A binder for this site on the bacterial Immunity MXAN-0049 protein domain-containing protein has to satisfy three kinds of chemistry at once. One side is rich in arginine, another carries carboxylates, and exposed hydrophobic side chains lie among them, mostly on loops. Our starting point is a 63-residue minibinder that lays two helices against this surface.

Target sequence: MTSYVYIESTCEGDAARFGNLQNYDNRFELREGIPLSGKIPSDAAYRMRDDFPDNILLHESLYNLDRQLVINERVRAFLDAEGVKRVEYLPVKVLNHKGREIGERYFIINMLPLVACVDLEQTRYEENPLDPSSFMEVSNLTVIEEMIPADFLLFRMDRVQSAVLIHRKLAEKLKSAGFRGFNIAELSEFDAA

Starting binder: NIDKIDFPEFKNLLKEAYELLLMKLDKADPGDKEKIKEIFQQFKKAVKILVKRFERKIEEALQ

This is the structural model for those sequences.
């Protein structure tokens, strides 16, 4: 049993579904493990998707097409209390279907630096032809745990920047807190490009 | 079962590949035809990877 599992935004039932980040030039920077605090435009926003017009419920974690962790103040406070470090909380606007700002504060979690821990011998992957720094078609995701510093509880990996890993103990506490909008699963279940 | 296929995920992954293509073309010298061809071939290869993934998902859903 590995010490790390993956975490992603998800939605169910009435939960609002969000598109790609608006008013931001290069969204890929949000997965590159670089400092972005203070660099996010004040009008950067996630908007509810028009193709789900009846999905208006705001969860603590918002499902979005960027596959970012977008979380509210309560999740932020929880992560701070649990001692999560090496993160930046980037303020982002949340807009309803009519483009009107919803009054609750949300943040993109920017994780830095990337951790070079992917087991290249056991992980199945194809290199991204457009971006040699990342992999596509990743399955059987496996990590070398001794390459992960002990104080990394929530992080992105070099080469597999689309995945967010979370320490199993933190994941268990997050589930117990009852926050909605997270999917947490074993690394063997990871199947993304 | 076709209803279990995540079409928005596939569409978003294609959009990401397209955005990467545009970023690389924007940085390329417009007169460097060999570089532009190379970038387009990289894009075609990335799209083939995504299509193969989607085909696999369809086959799994139909079983």
């Amino acid at each position: 049993m590995t010490s790390y599992v993956y975490i992603e935004s998800t939605c169910e039932g009435d939960a609002a579904r969000f598109g790609n980040l608006q008013n931001y030039d290069n969204r890929f920077e949000l997965r590159e493990g670089i400092p972005l605090s203070g660099k996010i435009p004040s009008d950067a926003a996630y908007r509810m998707r028009d193709d789900f017009p009846d999905n208006i419920l705001l969860h603590e974690s918002l499902y979005n097409l960027d596959r970012q962790l977008v979380i509210n103040e309560r999740v932020r406070a929880f992560l701070d209390a649990e001692g999560v470090k090496r993160v930046e909380y980037l303020p982002v606007k949340v807009l309803n279907h009519k483009g009107r700002e919803i009054g609750e504060r949300y943040f993109i979690i920017n994780m830095l630096p990337l951790v070079a821990c992917v087991d290249l011998e056991q992980t199945r992957y194809e290199e991204n032809p457009l971006d040699p720094s990342s992999f596509m078609e990743v399955s059987n995701l496996t990590v070398i745990e001794e390459m992960i510093p002990a104080d990394f509880l929530l992080f992105r990996m070099d080469r597999v920047q689309s995945a967010v890993l979370i320490h199993r103990k933190l994941a268990e506490k997050l589930k117990s807190a009852g926050f909605r909008g997270f999917n947490i699963a074993e690394l063997s279940e990871f199947d993304a490009a | 079962n076709i209803d279990k296929i995540d079409f928005p995920e596939f569409k978003n992954l294609l959009k990401e590949a397209y955005e990467l293509l545009l970023m690389k073309l924007d940085k390329a010298d417009p007169g460097d035809k060999e570089k532009i061809k190379e970038i387009f071939q990289q894009f075609k290869k990335a799209v083939k990877i995504l299509v193969k993934r989607f085909e696999r998902k369809i086959e799994e859903a139909l079983q």

All structures and binding changes described here are a computational model's predictions, not laboratory observations.

The binder's first helix runs past target Arg27, Phe28, Arg31 and Leu65. Its second covers target Pro129, Leu130 and Met136, then offers basic side chains to target Glu137 and Asp191. Each design is built from and compared with the current lead, the best sequence so far.

Following M23R, D26E, K52R and R53H, predicted affinity increases over the starting binder. On the second helix, Lys52 has no steady partner, whereas Arg52 forms a salt bridge with target Glu126. Binder His53 gives up arginine's salt bridges but hydrogen-bonds to target Glu137 and rests against the target's last three residues. On the first helix, Arg23 keeps methionine's contact with target Phe28, and Glu26 stays free. The credit cannot be divided, and all four substitutions are carried forward.

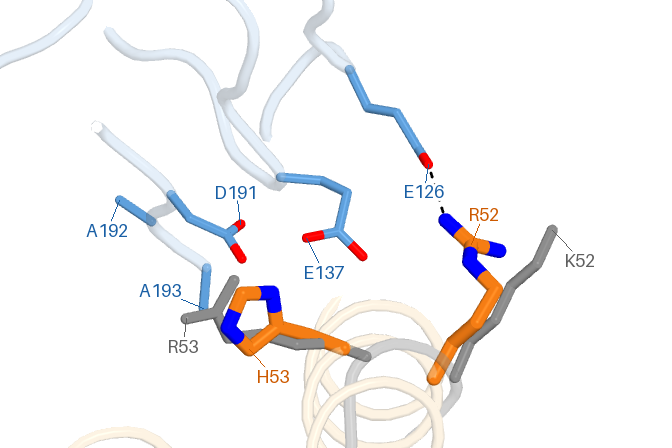
R53H and K52R beside target Glu126, Glu137 and Asp191 to Ala193, with old side chains gray, new ones orange and target residues blue. Each close-up shows one of several predicted models, with close polar atoms joined by dashes; the text follows the consensus of the predictions, so the two can differ.

I read the prediction for Q42I, I49H and H53L as a large loss for binding. In the current lead, these second-helix positions cover target Pro129, Leu130, Met136 and Glu137. The variant cannot be placed reliably, so its contacts are unknown. Putting a polar ring where isoleucine meets hydrophobic side chains is one plausible cost.

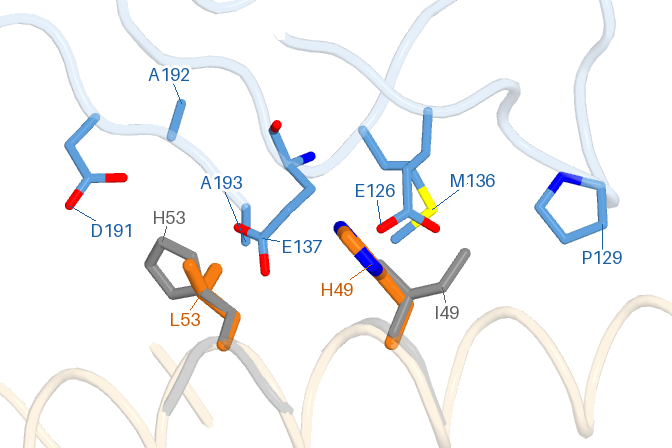
I49H and H53L laid onto the earlier design's pose, near target Glu126, Pro129, Met136 and Glu137.

Introduced into the first helix, P8G is a predicted improvement for binding. Proline leans on target Arg49, which glycine hardly reaches, but binder Asp6 now forms a salt bridge with that arginine and binder Glu9 hydrogen-bonds to target Tyr63. Removing the rigid ring may let these neighbours settle into place. Gly8 joins the current lead.

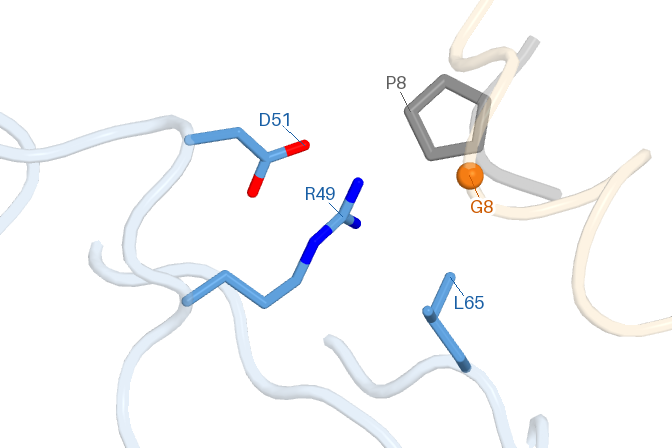
P8G with target Arg49, Asp51 and Leu65.

With A46Y, the binder is expected to hold the target less firmly. Ala46, on the second helix, sits against target Pro129 and Leu130, and tyrosine extends that contact to Asn128 and Met136. More contact need not mean a better fit: the ring probably crowds the loop, and binder Glu60 also ends up near the like charge of target Asp191. Alanine stays.

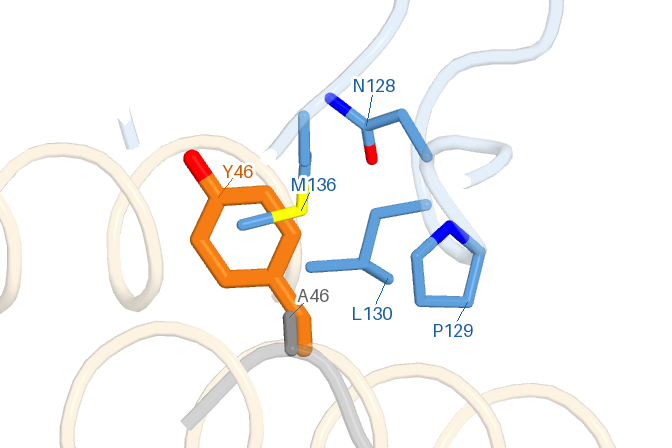
A46Y with target Asn128, Pro129, Leu130 and Met136.

Applying L13V, E16H, L20V and A46I yields a far looser binder in the model. Binder His16 lacks glutamate's salt bridges to target Arg27 and Arg31. Binder Val13 loses a marginal contact with target Ala193, while Val20 still meets target Leu130. Binder Ile46 reaches target Met136, again adding bulk beside the loop. Crowding there is a reasonable suspect, though the four effects cannot be separated.

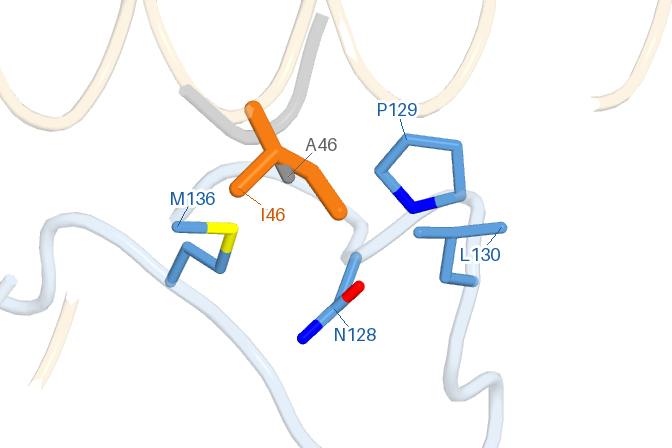
A46I with target Asn128, Pro129, Leu130 and Met136.

After I2L, N12S and E59R, computed affinity is maintained. Binder positions 2 and 59 have no lasting contact before or after. On the first helix, Ser12 reproduces asparagine's hydrogen bonds to target Asn20 and the Leu65 backbone, which suggests that either small polar residue serves. Ties like this leave the current lead unchanged.

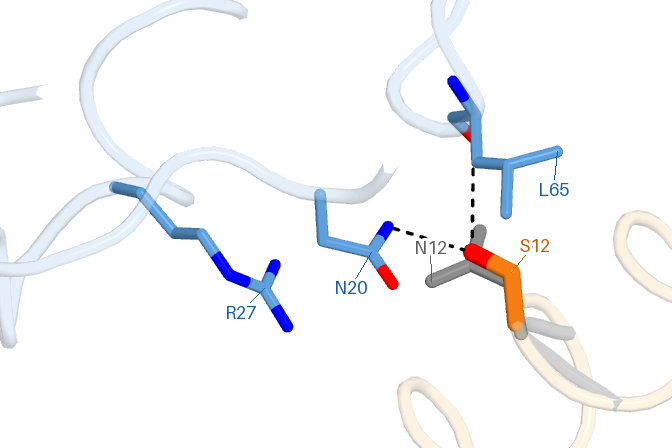
N12S with target Asn20, Arg27 and Leu65.

As I read the model, K15S, A17M, R52N and H53V together are a non-event for binding. On the second helix, Asn52 loses the salt bridge to target Glu126, and Val53 loses the hydrogen bond to target Glu137. On the first, Ser15 replaces a like-charge encounter with target Arg27 by a hydrogen bond, and Met17 lies against target Leu130, which alanine only grazes. Gains and losses may cancel.

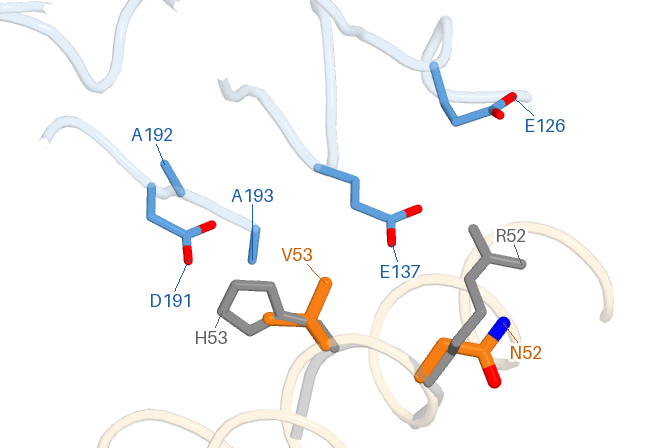
H53V and R52N with target Glu126, Glu137 and Asp191 to Ala193.

Introduced together, G8L, E9Y and K45Y are a neutral change for predicted binding. Binder Leu8 fills out the contact with target Arg49 and Leu65, and Tyr9 trades a hydrogen bond to target Tyr63 for packing against target Leu65 and Arg67. Binder Tyr45 adds a hydrogen bond to target Glu126. Losses elsewhere, including the bond from binder His53 to target Glu137, may offset these additions.

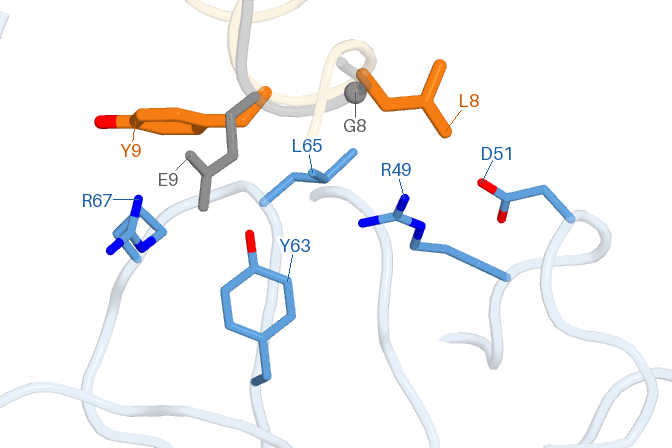
E9Y and G8L with target Arg49, Tyr63, Leu65 and Arg67.

With K27A, the modelled binder holds the target about as firmly. Neither lysine nor alanine at this first-helix position engages the target, so trimming the side chain removes nothing from the interface.

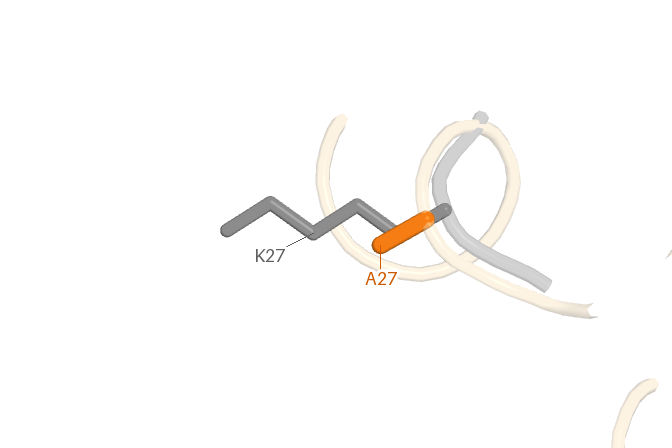
K27A, with no target residue near enough to draw.

Applied to the current lead, G8I, E9D and L13Y yield a binder predicted to be looser. Binder Ile8, like glycine, only brushes the target. Binder Asp9 and Tyr13 both engage target Arg67, and binder Glu16 swaps its bridge to target Arg27 for one to Arg67. Meanwhile, binder Asp6 loses its bonds to target Arg49 and Tyr63. Gathering around one arginine may be a poor exchange for those more widely spread contacts.

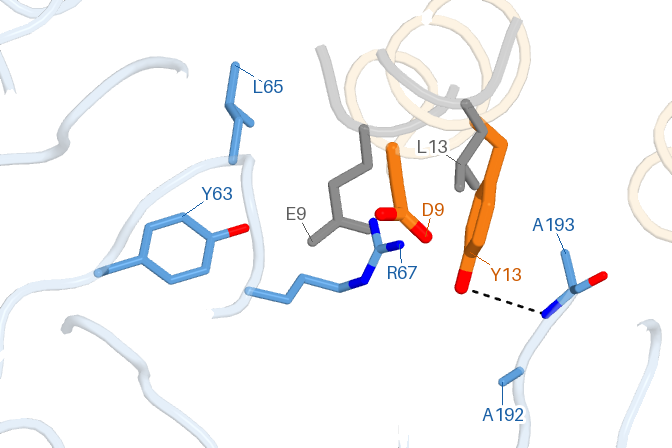
L13Y and E9D with target Tyr63, Leu65, Arg67 and Ala193.

Following E16V, I49R and R52Y, predicted affinity decreases sharply. Binder Val16 cannot pair with target Arg27 and Arg31, and Tyr52 lets go of target Glu126. Binder Arg49 takes over that salt bridge but abandons isoleucine's contact with target Pro129. No single cause is isolated, yet once again a large loss accompanies a polar replacement for binder Ile49.

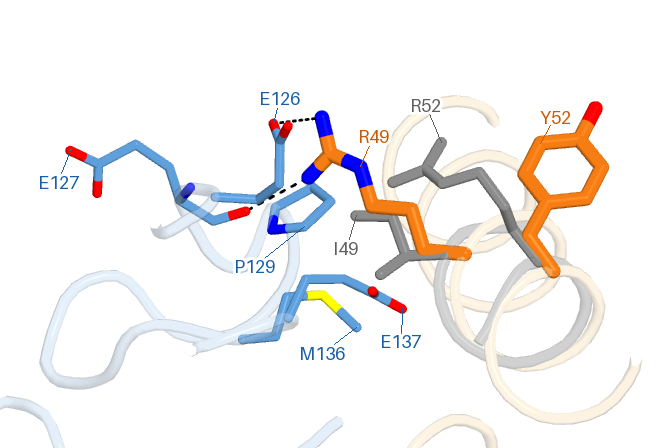
I49R and R52Y with target Glu126, Glu127, Pro129 and Met136.

I take K45R to be a non-event for modelled binding. Both side chains lie against target Pro129 from the second helix, and both offer a hydrocarbon stem with a positive tip. Arginine finds no additional partner.

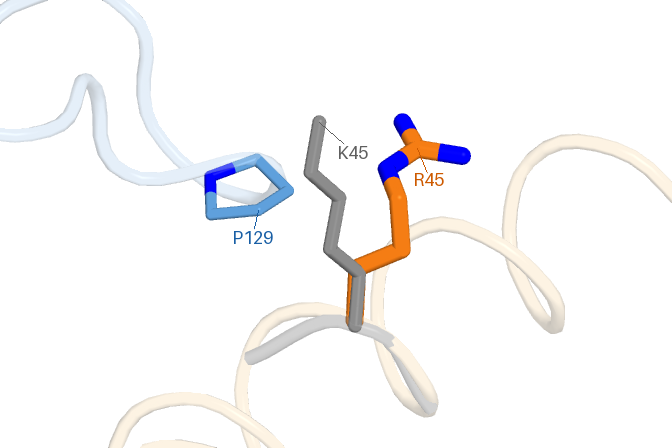
K45R with target Pro129.

Introduced into this binder, E9Y, K15Q and K24N are an improvement for predicted binding. Binder Tyr9 again leaves target Tyr63 to lie against Leu65 and Arg67. Binder Gln15 removes a positive charge beside target Arg27, and Asn24 preserves lysine's hydrogen bond to the backbone of target Leu130. Binder Lys57 also regains a salt bridge with target Asp191. Since E9Y has already appeared in a tie, relief of repulsion may contribute, though nothing isolates it. All three substitutions enter the current lead.

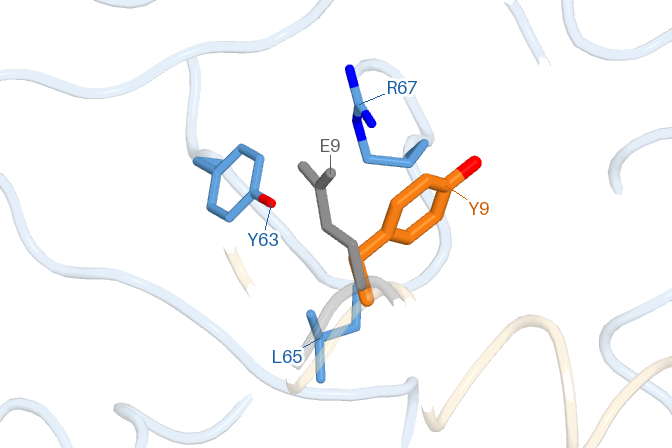
E9Y with target Tyr63, Leu65 and Arg67.

With E16M, the binder is predicted to hold the target just as firmly. Methionine keeps the contact with target Phe28 while giving up the salt bridges to Arg27 and Arg31. Exposed ion pairs often barely repay the cost of shedding water, which may apply here. This cautions against blaming the earlier large losses on binder position 16 alone. Glutamate is retained.

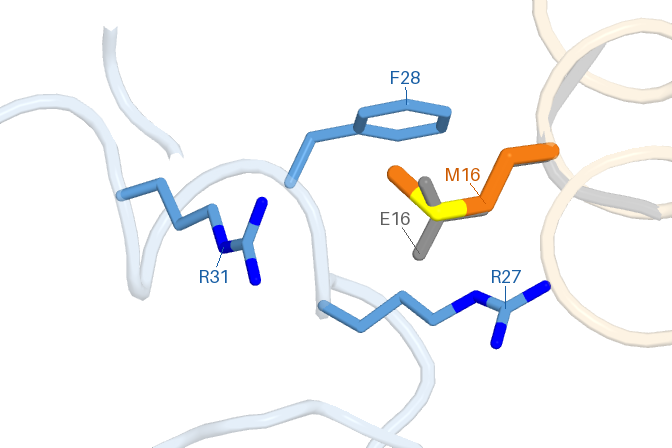
E16M with target Arg27, Phe28 and Arg31.

Applying Y9E, N12S and L20Q yields a binder computed to be equivalent to the current lead. Binder Glu9 replaces aromatic packing with a salt bridge to target Arg67, Ser12 keeps the bonds to target Asn20 and Leu65, and Gln20 still touches target Leu130. The first helix apparently has several comparable ways to meet this surface.

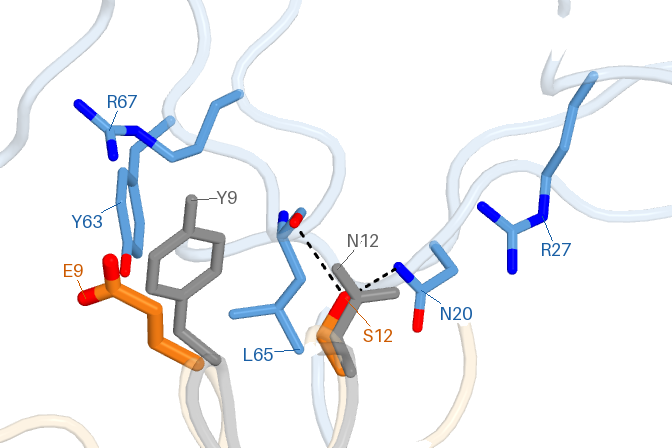
N12S and Y9E with target Asn20, Arg27, Leu65 and Arg67.

After H53I, modelled affinity decreases. Isoleucine still touches target Glu137 and Ala193, but loses histidine's hydrogen bond to Glu137 and its contact with target Asp191 and Ala192. This acidic corner probably prefers a polar partner. The earlier tie containing binder Val53 fits that reading if the accompanying substitutions compensate. Histidine stays.

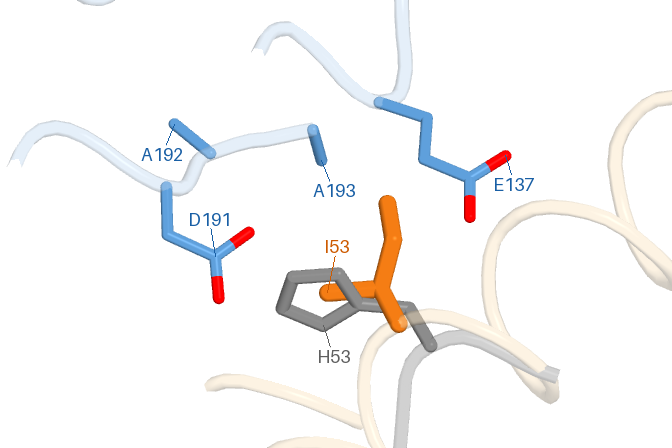
H53I with target Glu137, Asp191, Ala192 and Ala193.

The best design overall combines P8G, E9Y, K15Q, M23R, K24N, D26E, K52R and R53H. It is predicted to bind far better than the starting binder, with a confidently modelled interface.

Final binder: NIDKIDFGYFKNLLQEAYELLLRNLEKADPGDKEKIKEIFQQFKKAVKILVRHFERKIEEALQ

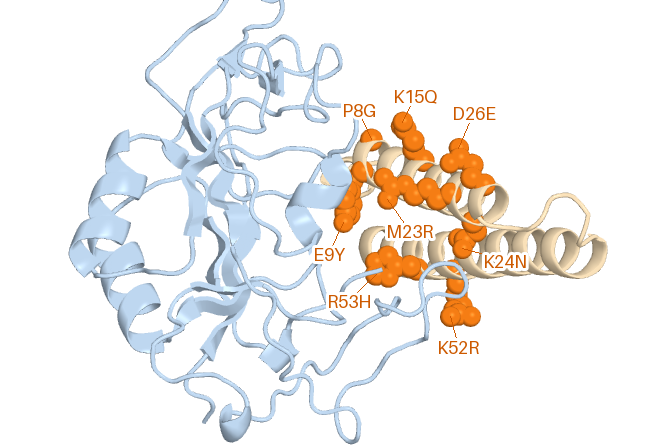
The whole final complex, with the target pale blue, the binder pale orange and side chains that differ from the start as orange spheres.

For this target, the predictions favor a close hydrophobic fit over its Pro129, Leu130 and Met136, supplied by a small residue at binder position 46 and a nonpolar one at 49, alongside Phe43 and Leu50. They favor meeting the target's Glu126, Glu137 and Asp191 with basic side chains at binder positions 52, 56 and 57 and a hydrogen-bonding histidine at 53.

Along the binder's first helix, they favor glycine over proline at position 8, with nearby Asp6 free to reach target Arg49. The best design also has small hydrogen-bonding residues at 12 and 24 and an uncharged one at 15. Binder position 9 accepts tyrosine or glutamate, and 16 accepts glutamate or methionine against target Phe28. The changes to avoid are bulk at binder position 46, a purely aliphatic side chain at 53 and, on the evidence of combined substitutions only, a polar or charged residue at 49.